A proline on a strand of the target, flanked by small nonpolar residues, lay beneath the third helix of an 83-residue minibinder. The target was a PglD N-terminal domain-containing protein from Pseudonocardiaceae. All structures and binding effects described here were computed, not measured.

Target sequence: MSANDEAGVAPILLLGTGDRAKAALAAVRKRPYTWIPVGFLDDDPAMHGKDVDGVPVLGAIDLVYELPDAGLVACDPGLRDRVLLPEERWVTP

Starting binder sequence: SREEKQLRIIKKLGEIIGELIEILFSLAPRERVERAVREAVKKNEHELRGNLKGTIRFLGKVAIGLVGELRKVRQEIAEEENN

Modelled complex:
């Protein structure tokens, strides 16, 4: 398996806070023994400091490069192309 | 302001860390949980640069580290139940 080990609990960062963010978070939360959401990332500075269903928006998407041990969920399909990270980082909830 | 947004993020990360610690206390000996917190802080304290961005990176990494410890604890419990 990838760096996102599905056998145990993994921290999750969610990229994007658009219309699909709540659904992505809900999907992550269906496996609370597998995934724990830590934060959202979004380039819109108006979103920084807000939360989506109890999960804070931590900062811009490039913060993902400073947080290498988290699994990643792209809330918008195009957001995976915005970062240069290996397939192993990504989780499909 | 930018500072206000950053302080809200810091508060929310602190709440997440607190929740993770409470879960860990329910599953593991107190001394192990305290050691995991000290190690996460020590490993990441270089992020603290006297600015709010560094504090956010620090707290994010501590939270991620504590989820890692929770993974270890849950794996050990699962292995114990299978033996």
């Amino acid at each position: 398996m990838s760096a996102n080990d599905e056998a145990g609990v993994a921290p999750i960062l969610l990229l994007g806070t658009g219309d699909r963010a709540k659904a992505a978070l809900a999907a992550v939360r269906k496996r609370p023994y597998t995934w724990i959401p830590v934060g959202f990332l979004d380039d819109d500075p108006a979103m920084h400091g807000k939360d989506v269903d109890g999960v804070p928006v931590l900062g811009a998407i490039d913060l993902v490069y400073e947080l290498p041990d988290a699994g990643l969920v792209a809330c918008d399909p195009g957001l995976r192309d915005r970062v240069l990270l290996p397939e192993e980082r990504w989780v499909t909830p | 302001s930018r500072e206000e947004k950053q302080l809200r993020i810091i508060k929310k990360l602190g709440e997440i860390i607190g929740e993770l610690i409470e879960i860990l206390f329910s599953l593991a000996p107190r001394e192990r949980v305290e050691r995991a917190v000290r190690e996460a802080v020590k490993k990441n304290e270089h992020e603290l640069r006297g600015n709010l961005k560094g504090t956010i990176r620090f707290l994010g990494k501590v939270a991620i580290g504590l989820v890692g410890e929770l993974r270890k604890v849950r794996q050990e419990i699962a292995e114990e139940e299978n033996n």

That proline, P11, met binder residues I64 and V67, while binder helix 1 ran past target H48, P56 and L58. Each variant was made from the baseline, the best design up to that point, and compared with it.

V67I, in helix 3, left predicted binding about the same. Isoleucine touched target V9, A10, P11 and I36, just as valine had, while binder I64 lost target A70. The extra carbon reached no new partner, and the starting design remained the baseline.

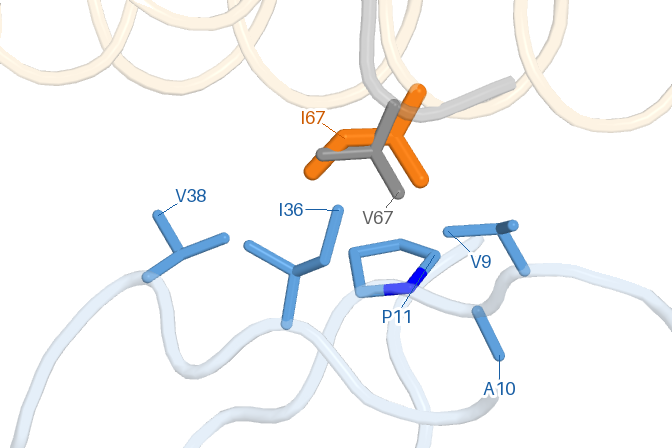
V67I is shown with target V9, A10, P11 and I36, with the old side chain in gray, the new one in orange and target residues in blue. These views use one predicted model apiece and draw its polar contacts as dashes; some don't hold up in repeat predictions, and the text doesn't count them.

I64F, one turn earlier, was predicted to impair binding. Isoleucine had nestled among target P11, L67, D69 and A70, whereas the phenylalanine variant could not be placed reliably. A rigid ring may have been the wrong shape for that space.

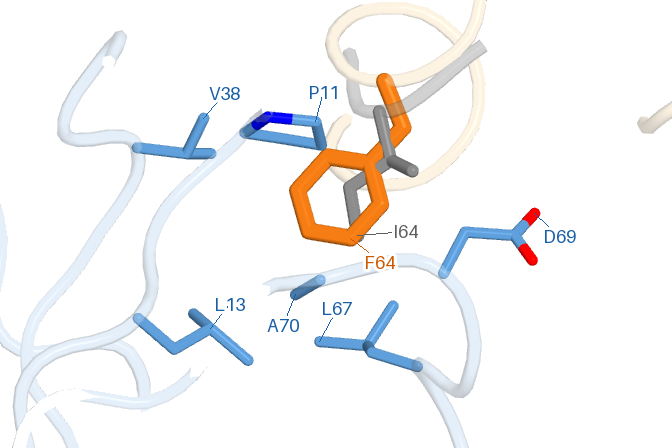
I64F is shown among target P11, L67, D69 and A70.

R57I, also in helix 3, was predicted to improve binding greatly. Both side chains lay against target L63 and E66, but a compact hydrocarbon may have covered L63 better than a flexible, charged arginine did. Elsewhere, binder K12 gained target D51, while binder I16, V67 and R71 lost target V38, V9 and G8, respectively. This variant became the baseline.

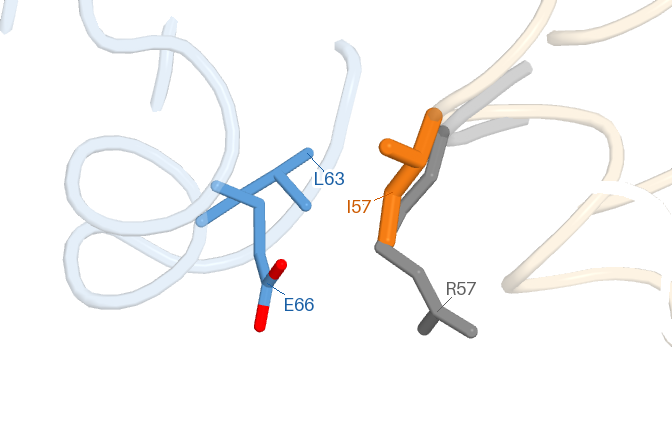
R57I is shown beside target L63 and E66.

With K5N, in helix 1, predicted binding was essentially unchanged. Lysine had hydrogen-bonded to the backbone of target P45; asparagine bonded to that of H48 instead, and both rested against H48. One bond apparently stood in for the other, and K5 was retained.

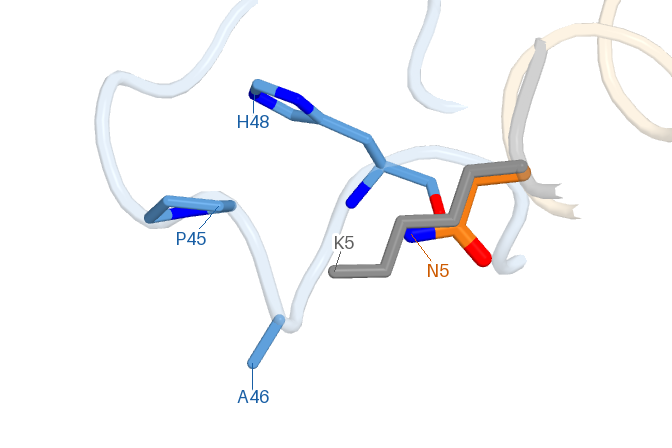
K5N is shown near target P45, A46 and H48.

K43N, in helix 2, made no appreciable difference to predicted binding. Lysine had only grazed target D69, and asparagine made no lasting contact. Despite their opposite charges, the original pair probably contributed little. The baseline stood.

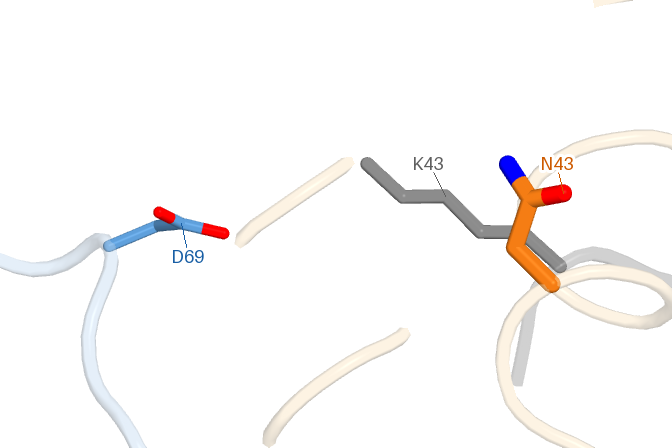
K43N is shown with target D69.

V67M was predicted to impair binding severely. Valine had sat against target A10, P11 and I36, but with methionine no dependable bound arrangement emerged. These strand residues may suit a short, branched side chain better than a long, flexible one.

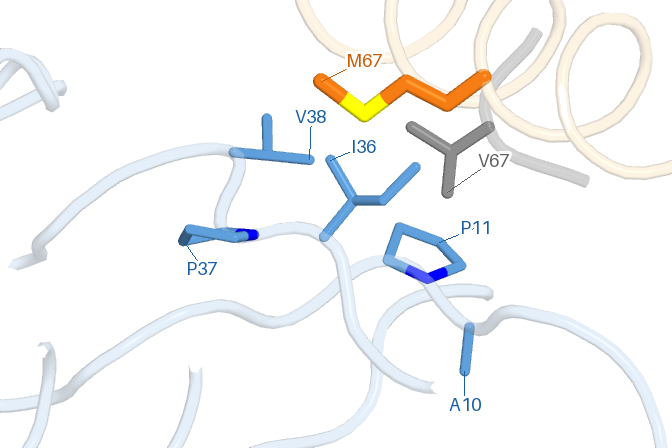
V67M is shown against target A10, P11 and I36.

The helix 1 substitution L13R was predicted to impair binding. Leucine had touched target L58, whereas arginine found no stable partner and the binder sat differently on the target. Putting a charge into a hydrophobic contact was the likely cost.

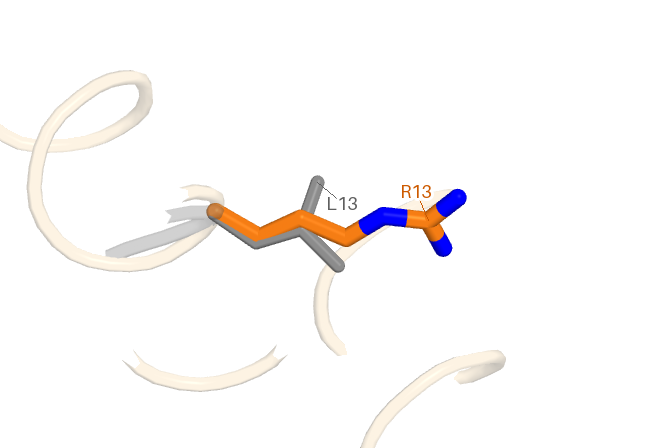
L13R is shown with the old binder overlaid on the new pose.

L70F, in helix 3, was about neutral for predicted binding. Leucine and phenylalanine each touched only target I36, so the larger ring seemed to be accommodated without adding anything. It was not carried forward.

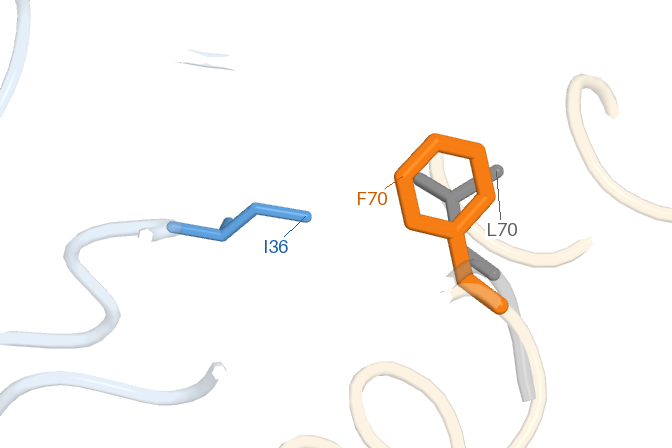
L70F is shown next to target I36.

For I64Y, the prediction was a large impairment of binding. Isoleucine's contacts with target P11, L67, D69 and A70 gave way to an uncertain placement of the binder. Together with I64F, this suggested a poor fit for aromatic rings, perhaps worsened by having to bury a hydroxyl.

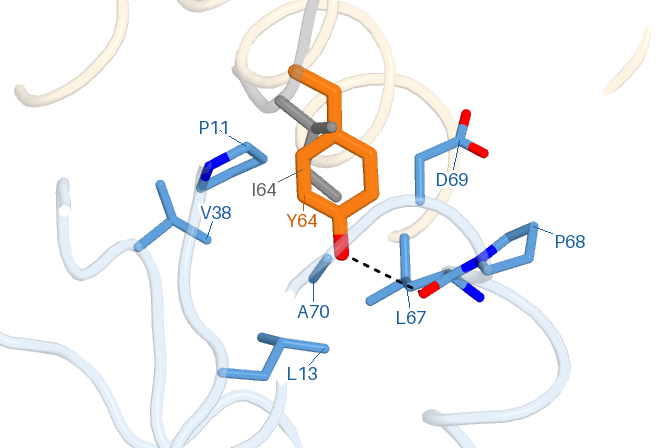
I64Y is shown among target P11, L67, D69 and A70.

V67I, now on the baseline carrying R57I, was predicted to improve binding and was kept. The side chain still met target A10, P11 and I36, while binder R71 regained target G8 and binder I64 lost target A70. Isoleucine may have filled the space more fully while preserving valine's branching near the backbone. The contacts did not clearly explain why the same substitution had been neutral in the starting design.

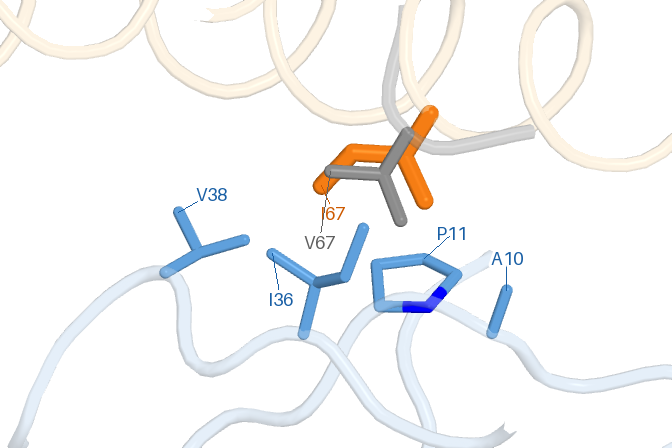
V67I is shown with target A10, P11, I36 and V38.

I9D, in helix 1, was predicted to impair binding sharply. Isoleucine had covered target H48, G49 and L58, and the aspartate variant had no well-defined position on the target. A short carboxylate would probably cover less of this patch and be costly to strip of water.

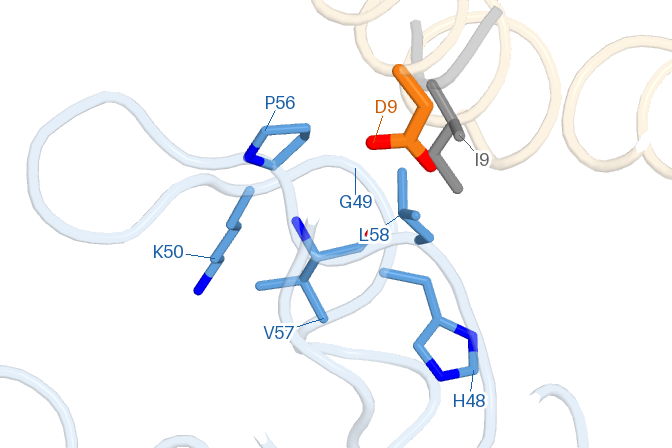
I9D is shown near target H48, G49, V57 and L58.

At the same position, I9M brought a large predicted impairment of binding. Methionine kept target H48, G49 and L58 and added V57, and binder I16 regained target V38, but the salt bridge from binder K12 to target D51 was lost. That loss or methionine's flexibility may have mattered, although the contacts alone did not account for so large an effect.

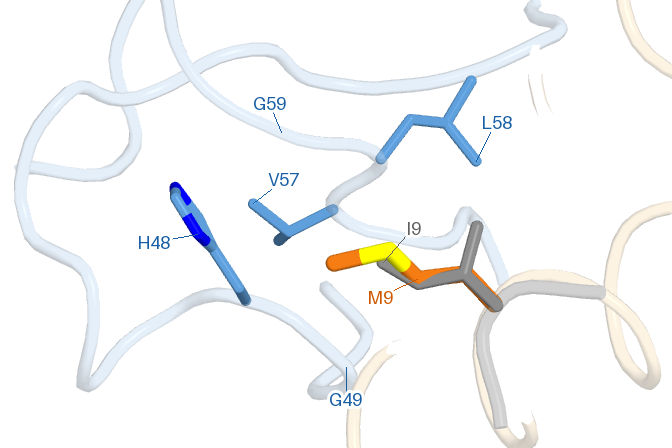
I9M is shown with target H48, G49, V57 and L58.

I57H was predicted to impair binding heavily. Isoleucine had leaned on target L63 and E66, while histidine left the complex without a trustworthy model. As with arginine, a polar side chain seemed a poorer partner for L63 than an aliphatic one.

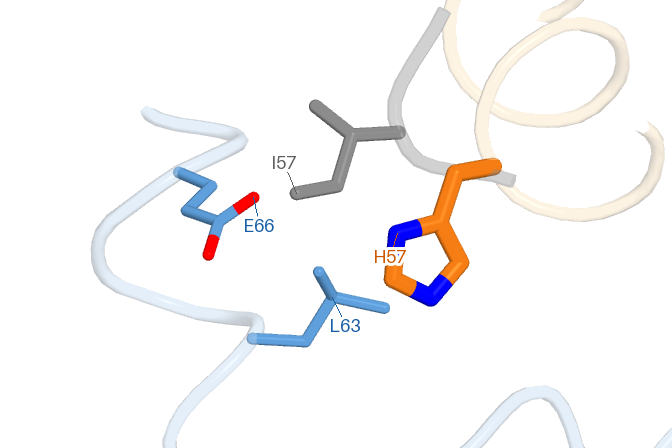
I57H is shown beside target L63 and E66.

With I64L, binding was predicted to be greatly impaired. Leucine retained target P11, L67 and D69 and even added A70, so the contacts offered no explanation. Because the two side chains are isomers, the result pointed to the position of the branch rather than to size.

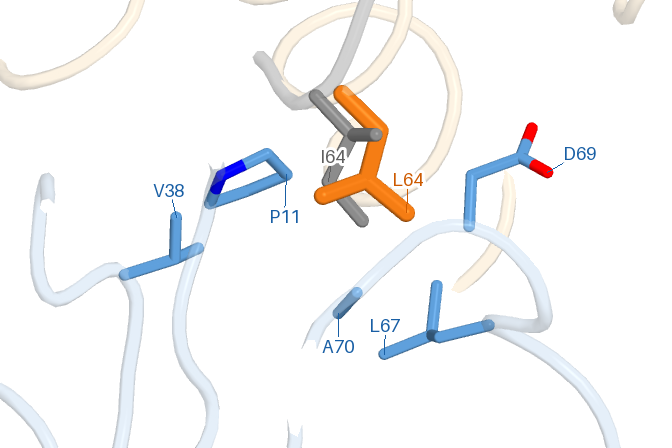
I64L is shown among target P11, L67, D69 and A70.

I16F, in helix 1, was predicted to improve binding. Isoleucine had touched target P56, whereas phenylalanine lay across target I36 and V38. The broad ring plausibly buried more of this nonpolar surface, and the substitution joined R57I+V67I in the baseline.

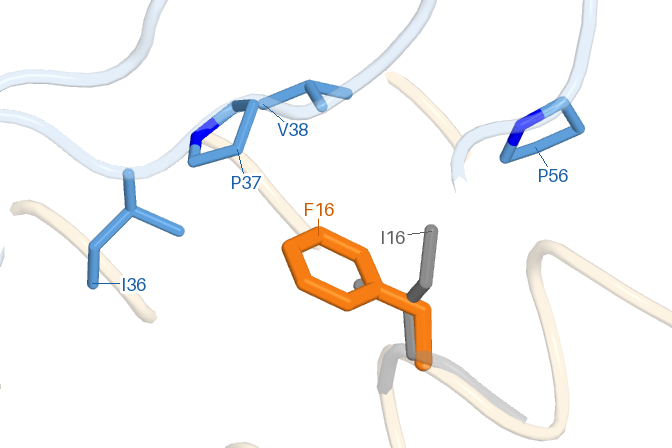
I16F is shown with target I36, P37, V38 and P56.

R71K, in helix 3, had little effect on predicted binding. Either side chain rested on target loop residues G8 and V9, suggesting that arginine's guanidinium group was not needed there. R71 stayed.

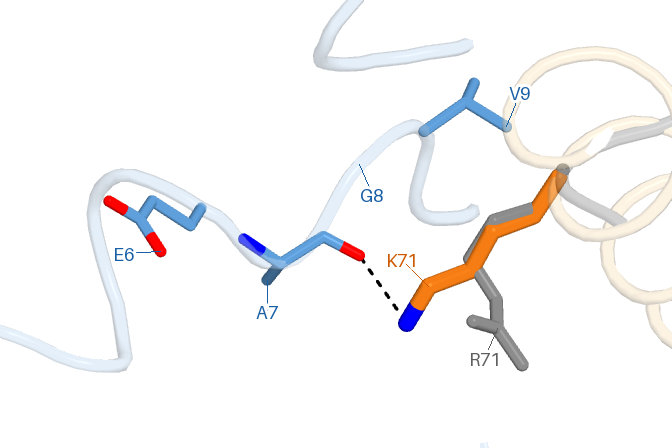
R71K is shown alongside target A7, G8 and V9.

L13H was predicted to impair binding strongly. Histidine kept leucine's contact with target L58, touched V38 and hydrogen-bonded to its backbone, but binder I9 lost target H48 and binder L70 lost target V9. The new bond apparently did not repay the cost of a polar ring in a hydrophobic spot, consistent with L13R.

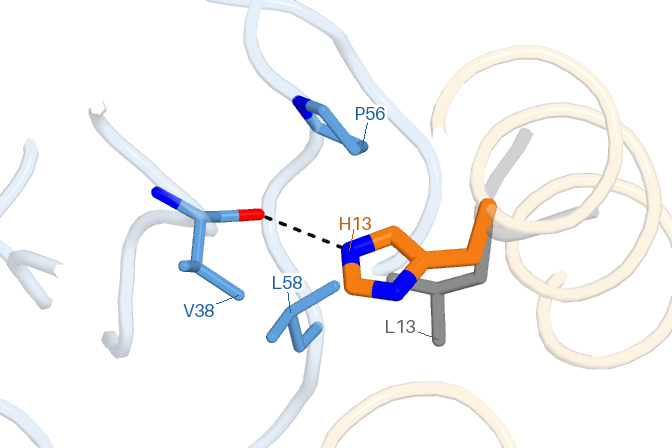
L13H is shown near target V38, P56 and L58.

The best design overall carried I16F+R57I+V67I. It was predicted to bind far better than the starting design, and its interface was modelled with confidence.

Final binder sequence: SREEKQLRIIKKLGEFIGELIEILFSLAPRERVERAVREAVKKNEHELRGNLKGTIIFLGKVAIGLIGELRKVRQEIAEEENN

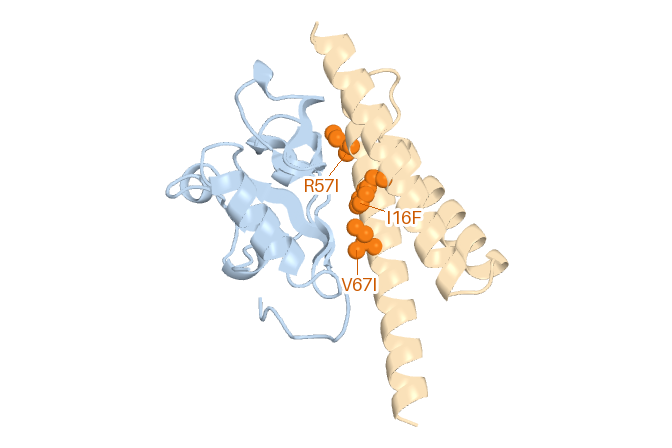
The whole final complex is shown with the target in pale blue, the binder in pale orange and the side chains of I16F+R57I+V67I as orange spheres.

The predictions favored closely fitted hydrophobic side chains on two binder helices. On helix 1, these were I9 against target H48, G49 and L58, L13 against target L58, and the aromatic F16 over target I36 and V38. On helix 3, they were three isoleucines: I57 against target L63 and E66, I64 against target P11, L67 and D69, and I67 against target V9, P11 and I36. A salt bridge from binder K12 to target D51 accompanied this core but was never tested directly. Binder positions 5, 43, 70 and 71 each tolerated the one alternative tried.

The predictions disfavored the charged or polar residues tried at binder positions 9, 13 and 57, aromatic rings or leucine at 64, and methionine at 9 or 67. At 9, 64 and 67, being hydrophobic was not enough, and the preferred side chains were those that branched close to the backbone.